# Redesigning a minibinder for a GIY-YIG nuclease family protein

Target, a GIY-YIG nuclease family protein from Gammaproteobacteria (possibly one domain of it): MSDEWHLYVLHCADGRLYAGISTDPQRRLGEHAAGGQRAAKALRGKGPFAVVFTQLIGSRAEAQRAEYRFKQLTRPQKNKVIDQACFNWLDDA

Starting binder, 92 residues: NNVIIFEPSSSEEDILRVLRRFRKYRELIRIFLDLLKRRGEDAMLVLPDKKGNVLIIYGRGSITLQTPDGKVKRARVSVEQLIRILERFMAQ

Co-folded model of the target and the binder:
Amino acid sequence: MSDEWHLYVLHCADGRLYAGISTDPQRRLGEHAAGGQRAAKALRGKGPFAVVFTQLIGSRAEAQRAEYRFKQLTRPQKNKVIDQACFNWLDDA
Amino acid sequence: NNVIIFEPSSSEEDILRVLRRFRKYRELIRIFLDLLKRRGEDAMLVLPDKKGNVLIIYGRGSITLQTPDGKVKRARVSVEQLIRILERFMAQ
Repeated sequence: MSDEWHLYVLHCADGRLYAGISTDPQRRLGEHAAGGQRAAKALRGKGPFAVVFTQLIGSRAEAQRAEYRFKQLTRPQKNKVIDQACFNWLDDA
Repeated sequence: NNVIIFEPSSSEEDILRVLRRFRKYRELIRIFLDLLKRRGEDAMLVLPDKKGNVLIIYGRGSITLQTPDGKVKRARVSVEQLIRILERFMAQ
């Protein structure tokens, strides 16, 4: 049904990487206020951060598996995924 | 000083002035710049401050500043211009 789930990764100001899934990462993470004041209020208290990686995965279940596998990577491995802009989440099984 | 306003045709200097307010996040801005130089369009930077201003920079060149009173100011630049602005910021 919904094959629009993405894996996204934030680089937080403290240096941590945060991974999550969403059907629309840019909208979830802080749609800019072009669409309204509510989007900007949703960003208050969040960040600072940079969105450093997104990838369309597929179904919610597939995205949950990709998220889990990404979280299992070492930091150098996570950095490599971000640098290559591609996560082969199925091939690592 | 509380509100930095820029328009669609805002000068590079206006955008730099806004960025200086977030100088303490220089490393995060550098990470964003490095990302822009490699692949650009999907990158996004979110910089809130303690006063409730939120600066959002999209890799496609859209720059948004929202102030606590609900005013929203926007600028749009090319990706090449955005990289140049950020490089100037990092050179300070």

The binder's second strand pairs with a target strand, M44 and V46 making backbone hydrogen bonds to target V51 and F49. Its second helix lies alongside, with L28 and I31 against target H11, L35 against target V52, and R38 in a salt bridge with target D83.

Every structure and outcome here is a computed prediction, not a laboratory measurement. All changes are to the binder, and each candidate is compared with the working design, the best so far.

## Candidate 1

All told, the variant with R to K at position 38 and A to I at position 43 is predicted to bind far more weakly. R38 supplies the salt bridge to target D83, and loop residue A43 grazes target Q26 and V51. The variant cannot be placed reliably. Lysine keeps the charge and isoleucine adds modest bulk, so the contacts offer no clear explanation.

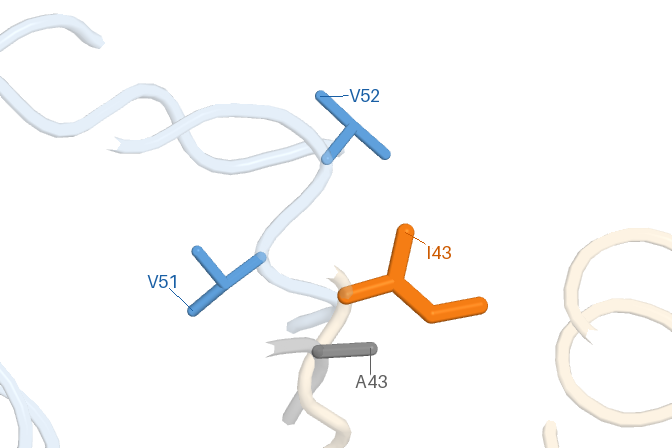
A to I at position 43 near target V51 and V52, with the old side chain gray, the new one orange and target residues blue. Here and below, any dashes link polar atoms that lie close in one sampled model; the text follows the consensus of the predictions, so the two can differ.

## Candidate 2

Bottom line on V to I at position 3, Q to Y at 66 and G to N at 70: predicted binding essentially unaffected. None of these strand positions holds a lasting target contact beforehand. Y66 now reaches target A34, without a net gain, and the changes are set aside.

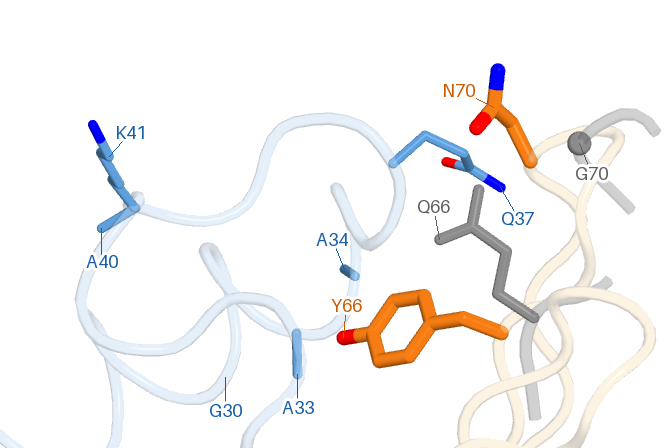
Q to Y at position 66 and G to N at 70, with target A33, A34 and Q37.

## Candidate 3

With L to F at position 28, L to N at 35 and M to R at 44, the binder is expected to fall far behind the working design. No dependable binding mode emerges. L28 sits among target H11, P48, F49 and A50, L35 covers V52, and M44 meets Q26, L29 and V51. Extra bulk, polarity or charge could each spoil these largely nonpolar contacts.

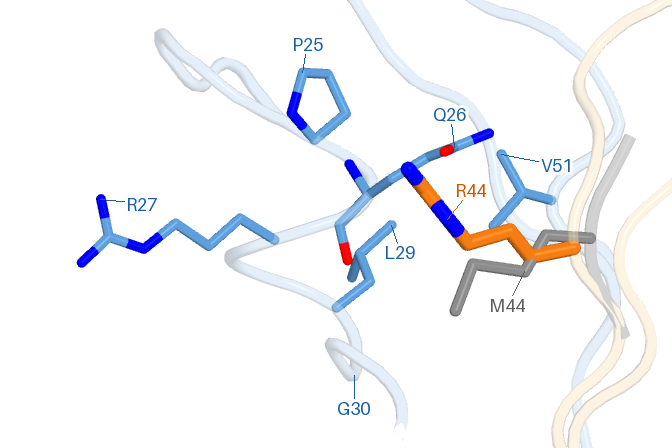
M to R at position 44, overlaid on the earlier pose, near target Q26, L29 and V51.

## Candidate 4

Overall, R to E at position 17 with L to P at 35 gives much weaker predicted binding. The docking becomes uncertain. R17, in the first helix, has no regular target partner. Proline at 35 is the likelier cause, since it removes the leucine covering target V52 and can distort the second helix.

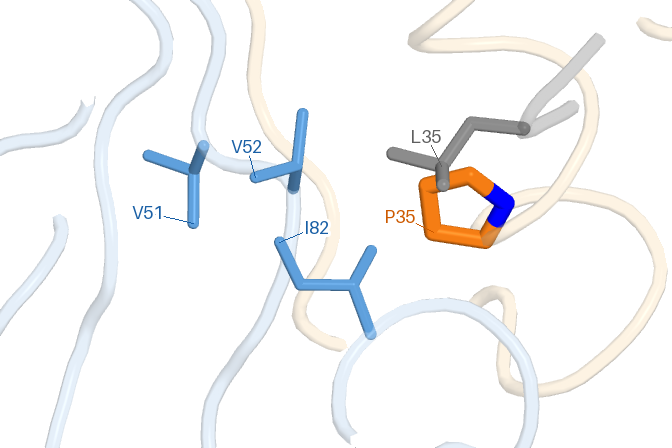
L to P at position 35 near target V51, V52 and I82.

## Candidate 5

Bottom line on A to Q at position 43, L to P at 47 and Y to Q at 58: much poorer predicted binding. A43 and L47 only skim the target, while third-strand Y58 rests against target Q26. The new complex is unresolved. Proline lacks a backbone NH and may disrupt the pairing strand, though it is not tested alone.

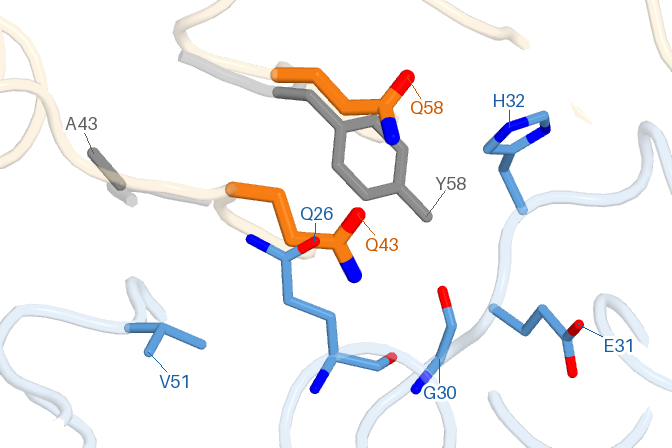
A to Q at position 43 and Y to Q at 58, overlaid on the earlier pose, near target Q26 and V51.

## Candidate 6

As long as it carries L to V at position 28, R to W at 39 and V to Q at 46, the binder is expected to trail badly. Its placement is unreliable. Valine may underfill the space beside target H11, tryptophan replaces a loop contact with target A85, and glutamine puts a polar group where V46 meets target F49. Any could contribute.

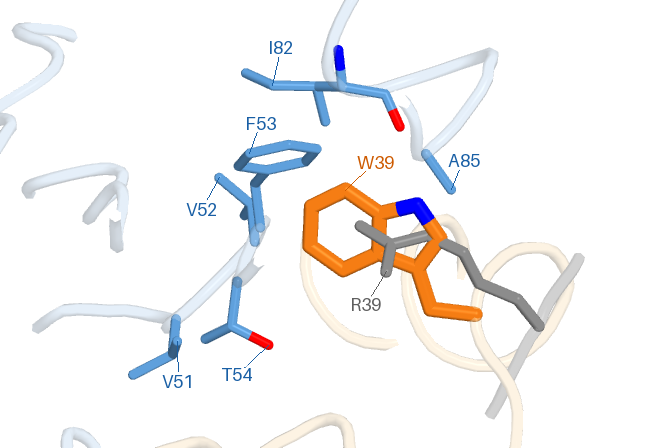
R to W at position 39, overlaid on the earlier pose, near target I82 and A85.

## Candidate 7

All told, L to F at position 45 with G to H at 70 is modelled as binding far more weakly. No convincing complex forms. L45, on the pairing strand, touches target A50, where a ring may fit poorly. Fifth-strand G70 has no stable contact, but histidine could affect the fold.

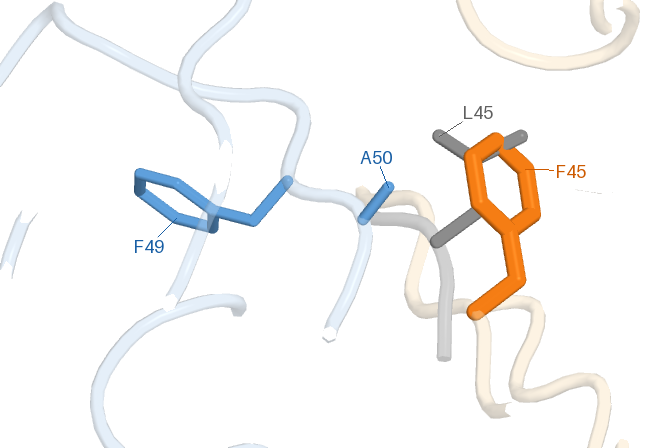
L to F at position 45 beside target F49 and A50.

## Candidate 8

Bottom line on I to V at position 31 and A to F at 43: a large predicted loss. The binder's position is left uncertain. Valine shortens a helix side chain that reaches target H11, and phenylalanine may be too large for the loop position beside target V51. Their effects cannot be separated.

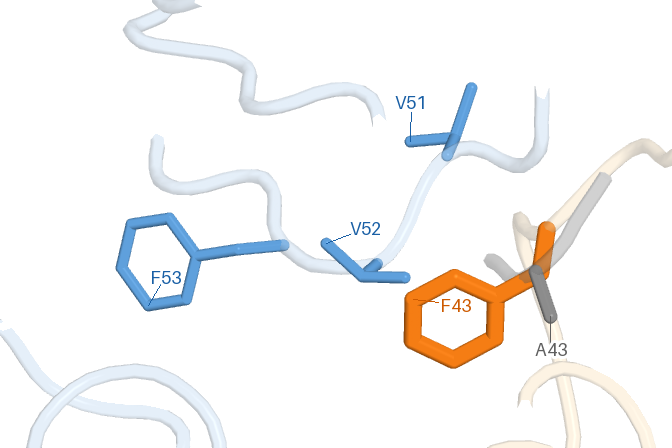
A to F at position 43 near target V51, V52 and F53.

## Candidate 9

With L to E at position 47, P to L at 48 and Y to F at 58, the binder is predicted to underperform severely. There is no trustworthy arrangement to inspect. Binder P48 nestles against target G47 and P48, with L47 brushing the latter. Losing proline's rigid ring or adding charge may unsettle this strand end. F58 drops only a hydroxyl near target Q26.

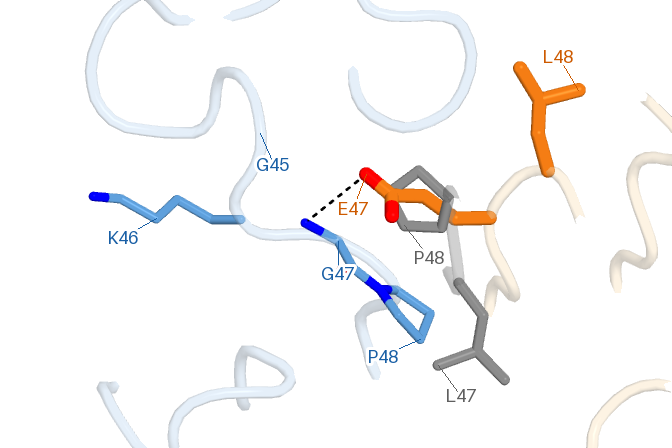
P to L at position 48 and L to E at 47, near target G47 and P48.

## Candidate 10

On balance, R to P at position 38, L to I at 47 and G to L at 70 yield far weaker predicted binding. The variant finds no settled placement. Proline cannot form the salt bridge to target D83 and may bend the helix. That seems more disruptive than the changes at 47, which skims target P48, or noncontacting 70.

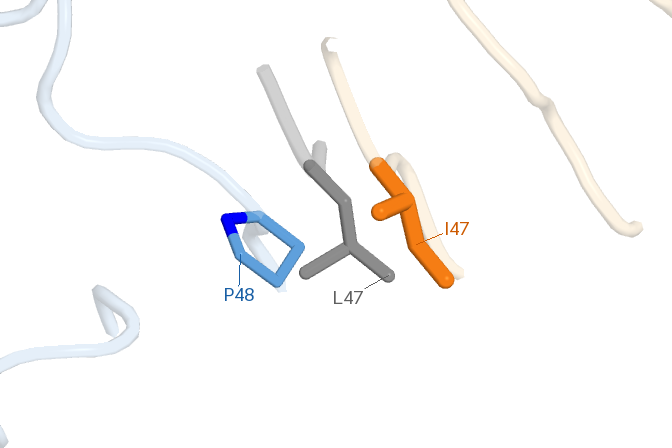
L to I at position 47 beside target P48.

## Candidate 11

Bottom line on L to R at position 28, R to W at 38 and L to M at 47: much poorer modelled binding. Docking is unreliable. Arginine brings charge to the patch around target F49 and A50, while tryptophan removes the charge facing target D83. Both look costlier than methionine at peripheral 47.

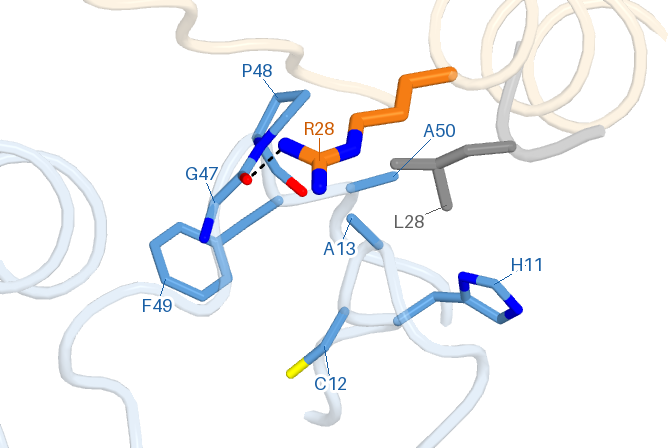
L to R at position 28 near target H11, P48, F49 and A50.

## Candidate 12

With P to Y at position 48, I to S at 56 and T to Q at 67, the binder is expected to underperform the working design. Y48 keeps proline's partners, reaches target A33 and hydrogen bonds to the target G47 backbone. However, binder V46 trades its packing against target F49 for L29, and third-strand S56 loses a faint touch on target G30. Position 67 stays uninvolved. The altered strand packing may outweigh the additions.

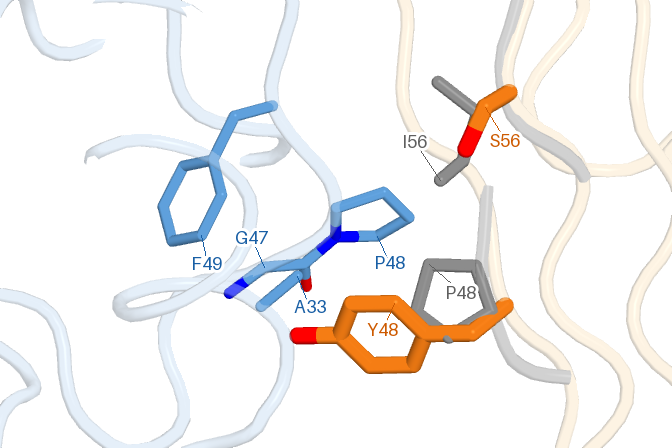
P to Y at position 48 and I to S at 56, with the old binder overlaid on the new pose, near target A33, G47, P48 and F49.

## Candidate 13

All told, the variant with R to K at position 38, G to I at 40 and Q to Y at 66 is predicted to bind more strongly. K38 preserves the salt bridge to target D83, and Y66 meets target A34. Where glycine had no contact, loop residue I40 covers target A85, which binder R39 releases. This nonpolar contact plausibly helps, especially as Y66 brought no net gain in candidate 2, but no change is isolated. All three enter the working design.

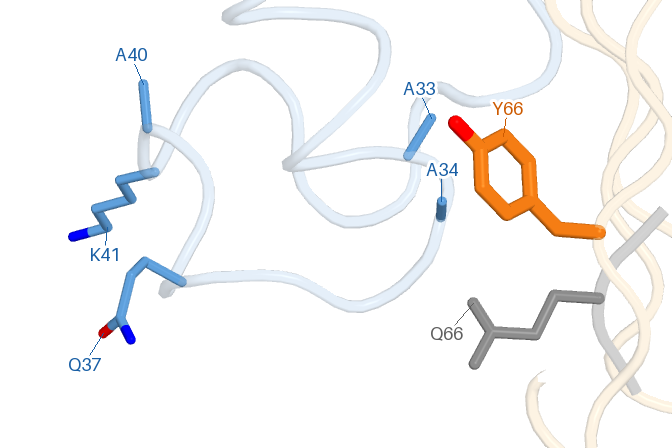
Q to Y at position 66 near target A33, A34 and Q37.

## Candidate 14

Bottom line on E to P at position 12, K to E at 51 and Y to R at 58: predicted binding about the same. Positions 12 and 51, in the first helix and a loop, remain uninvolved. R58 only grazes target Q26 and G30, suggesting that tyrosine's firmer contact with Q26 is dispensable. The changes are not kept.

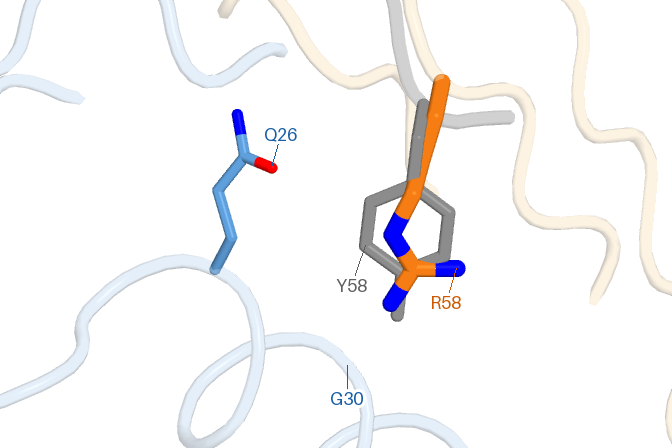
Y to R at position 58 near target Q26 and G30.

## Candidate 15

As long as Y to R at position 25 and L to D at 35 are included, the binder is expected to lag far behind. No reliable complex results. Loop residue Y25 leans on target P48 and L35 on target V52, so two hydrophobic contacts receive charges. Burying aspartate beside valine is probably especially costly.

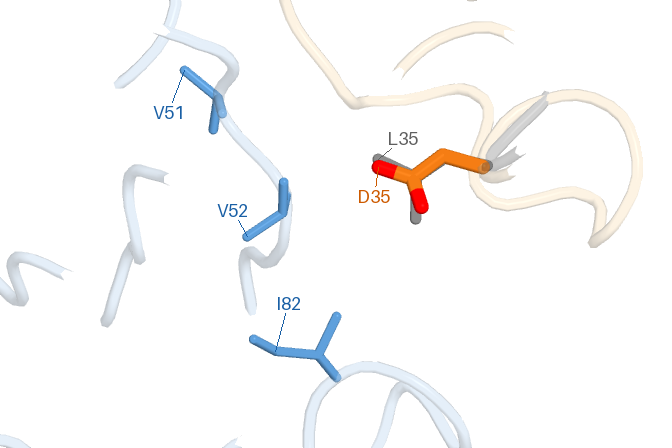
L to D at position 35, overlaid on the earlier pose, near target V51, V52 and I82.

## Candidate 16

Overall, A to I at position 43 with E to D at 80 gives stronger predicted binding. I43 lies against target V51 and V52, a natural match for a branched hydrocarbon, while third-helix position 80 stays out of contact. Binder L35 gains target I82, I40 gains D83, and D42 hydrogen bonds to Q26 as Y58 loosens from it. I43 is the likelier contributor, and both changes are kept.

K38 and I43 together fared badly in candidate 1. Their effect seems to depend on the surrounding sequence, perhaps nearby I40.

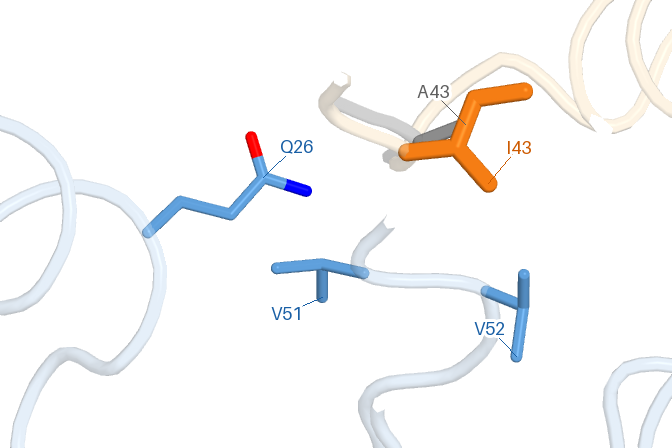
A to I at position 43 near target Q26, V51 and V52.

## Candidate 17

Bottom line on E to P at position 12, D to E at 42 and K to Y at 73: far poorer predicted binding. Loop residue D42 hydrogen bonds to target Q26 and T54, whereas E42 holds neither. Positions 12 and 73 make no contact. The binder shifts, separating L28, I56 and Y66 from target H11, A33 and A34, respectively. These wider losses may matter, but their cause is unclear.

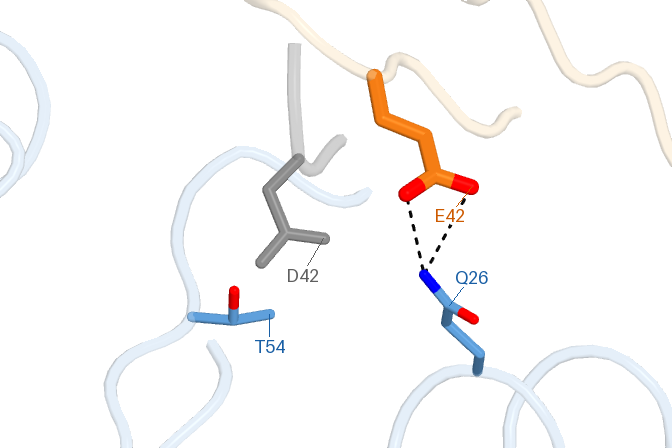
D to E at position 42 near target Q26 and T54.

## Candidate 18

With D to E at position 42, N to E at 53 and Y to R at 58, the binder is predicted to underperform by a wide margin. Its placement is uncertain. D42's hydrogen bonds are again at stake, but third-strand N53 has no lasting contact and Y58 only brushes target Q26 and G30. The contacts do not single out a cause.

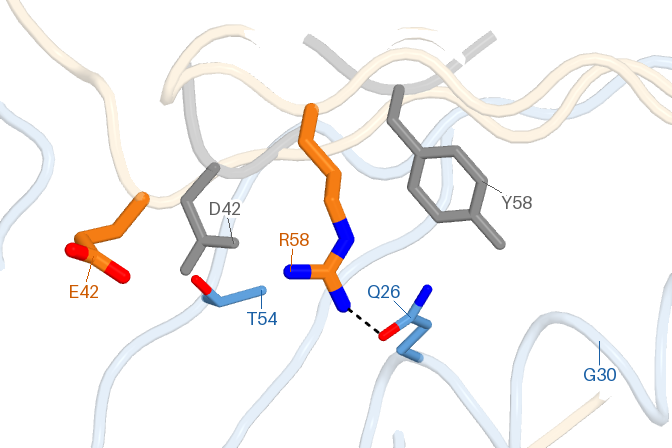
D to E at position 42 and Y to R at 58, near target Q26, G30 and T54.

## Candidate 19

All told, D to E at position 42 with G to N at 70 is predicted to bind about as well as the working design. E42 gives up aspartate's hydrogen bonds and approaches the like-charged target E31. The binder shifts, losing target A33 and A34, but N70 hydrogen bonds to target R44, M44 reaches target L43, and I56 meets target A40 and L43. These gains may compensate, so E42 does not always bring a loss. Neither change is kept.

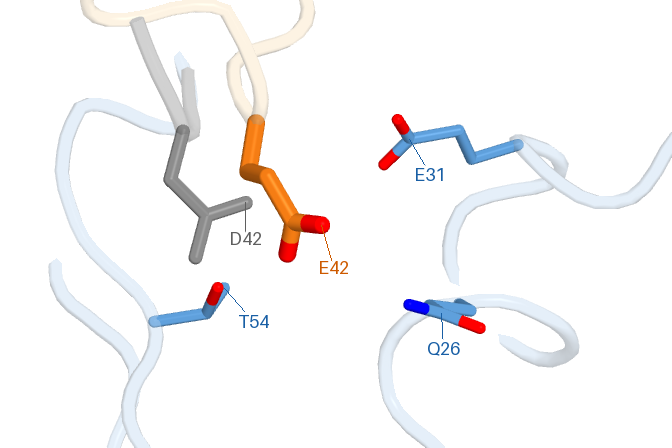
D to E at position 42 near target Q26, E31 and T54.

## The final design

Candidate 16 is the best overall, with a confidently modelled interface and far stronger predicted binding than the start. It carries R to K at position 38, G to I at 40, A to I at 43, Q to Y at 66 and E to D at 80.

Final sequence: NNVIIFEPSSSEEDILRVLRRFRKYRELIRIFLDLLKKRIEDIMLVLPDKKGNVLIIYGRGSITLYTPDGKVKRARVSVDQLIRILERFMAQ

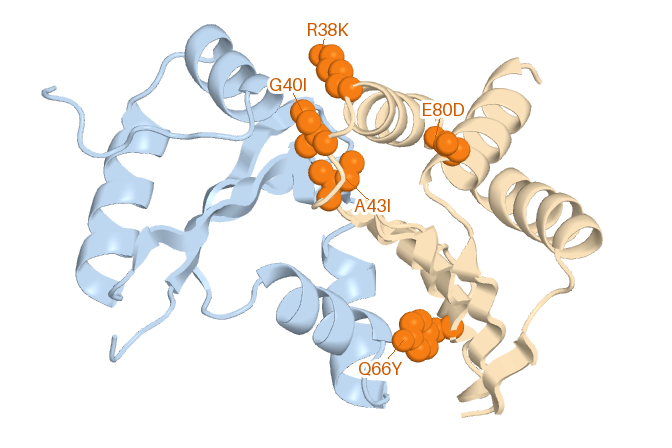
The final complex, with the target pale blue, the binder pale orange and side chains that differ from the start as orange spheres.

## What this target wants

The predictions favor an intact strand at binder positions 44 to 48, paired with target F49 and V51 and bearing nonpolar side chains. Beside it, they favor aliphatic L28, I31 and L35 over target H11, A50, V52 and I82, and a positive charge at 38 facing target D83.

In the connecting loop, they favor isoleucines at 40 and 43, covering target A85, V51 and V52, although I43 helps only in the later sequence. D42 offers hydrogen bonds to target Q26 and T54, but can be replaced when other contacts form. Y66 adds an edge contact with target A34, and position 58 can tolerate arginine.

The predictions disfavor polar or charged replacements at the nonpolar contacts, resizing L28, replacing binder P48, and new prolines in the contacting helix or strand. Because every candidate combines changes, these preferences remain inferences.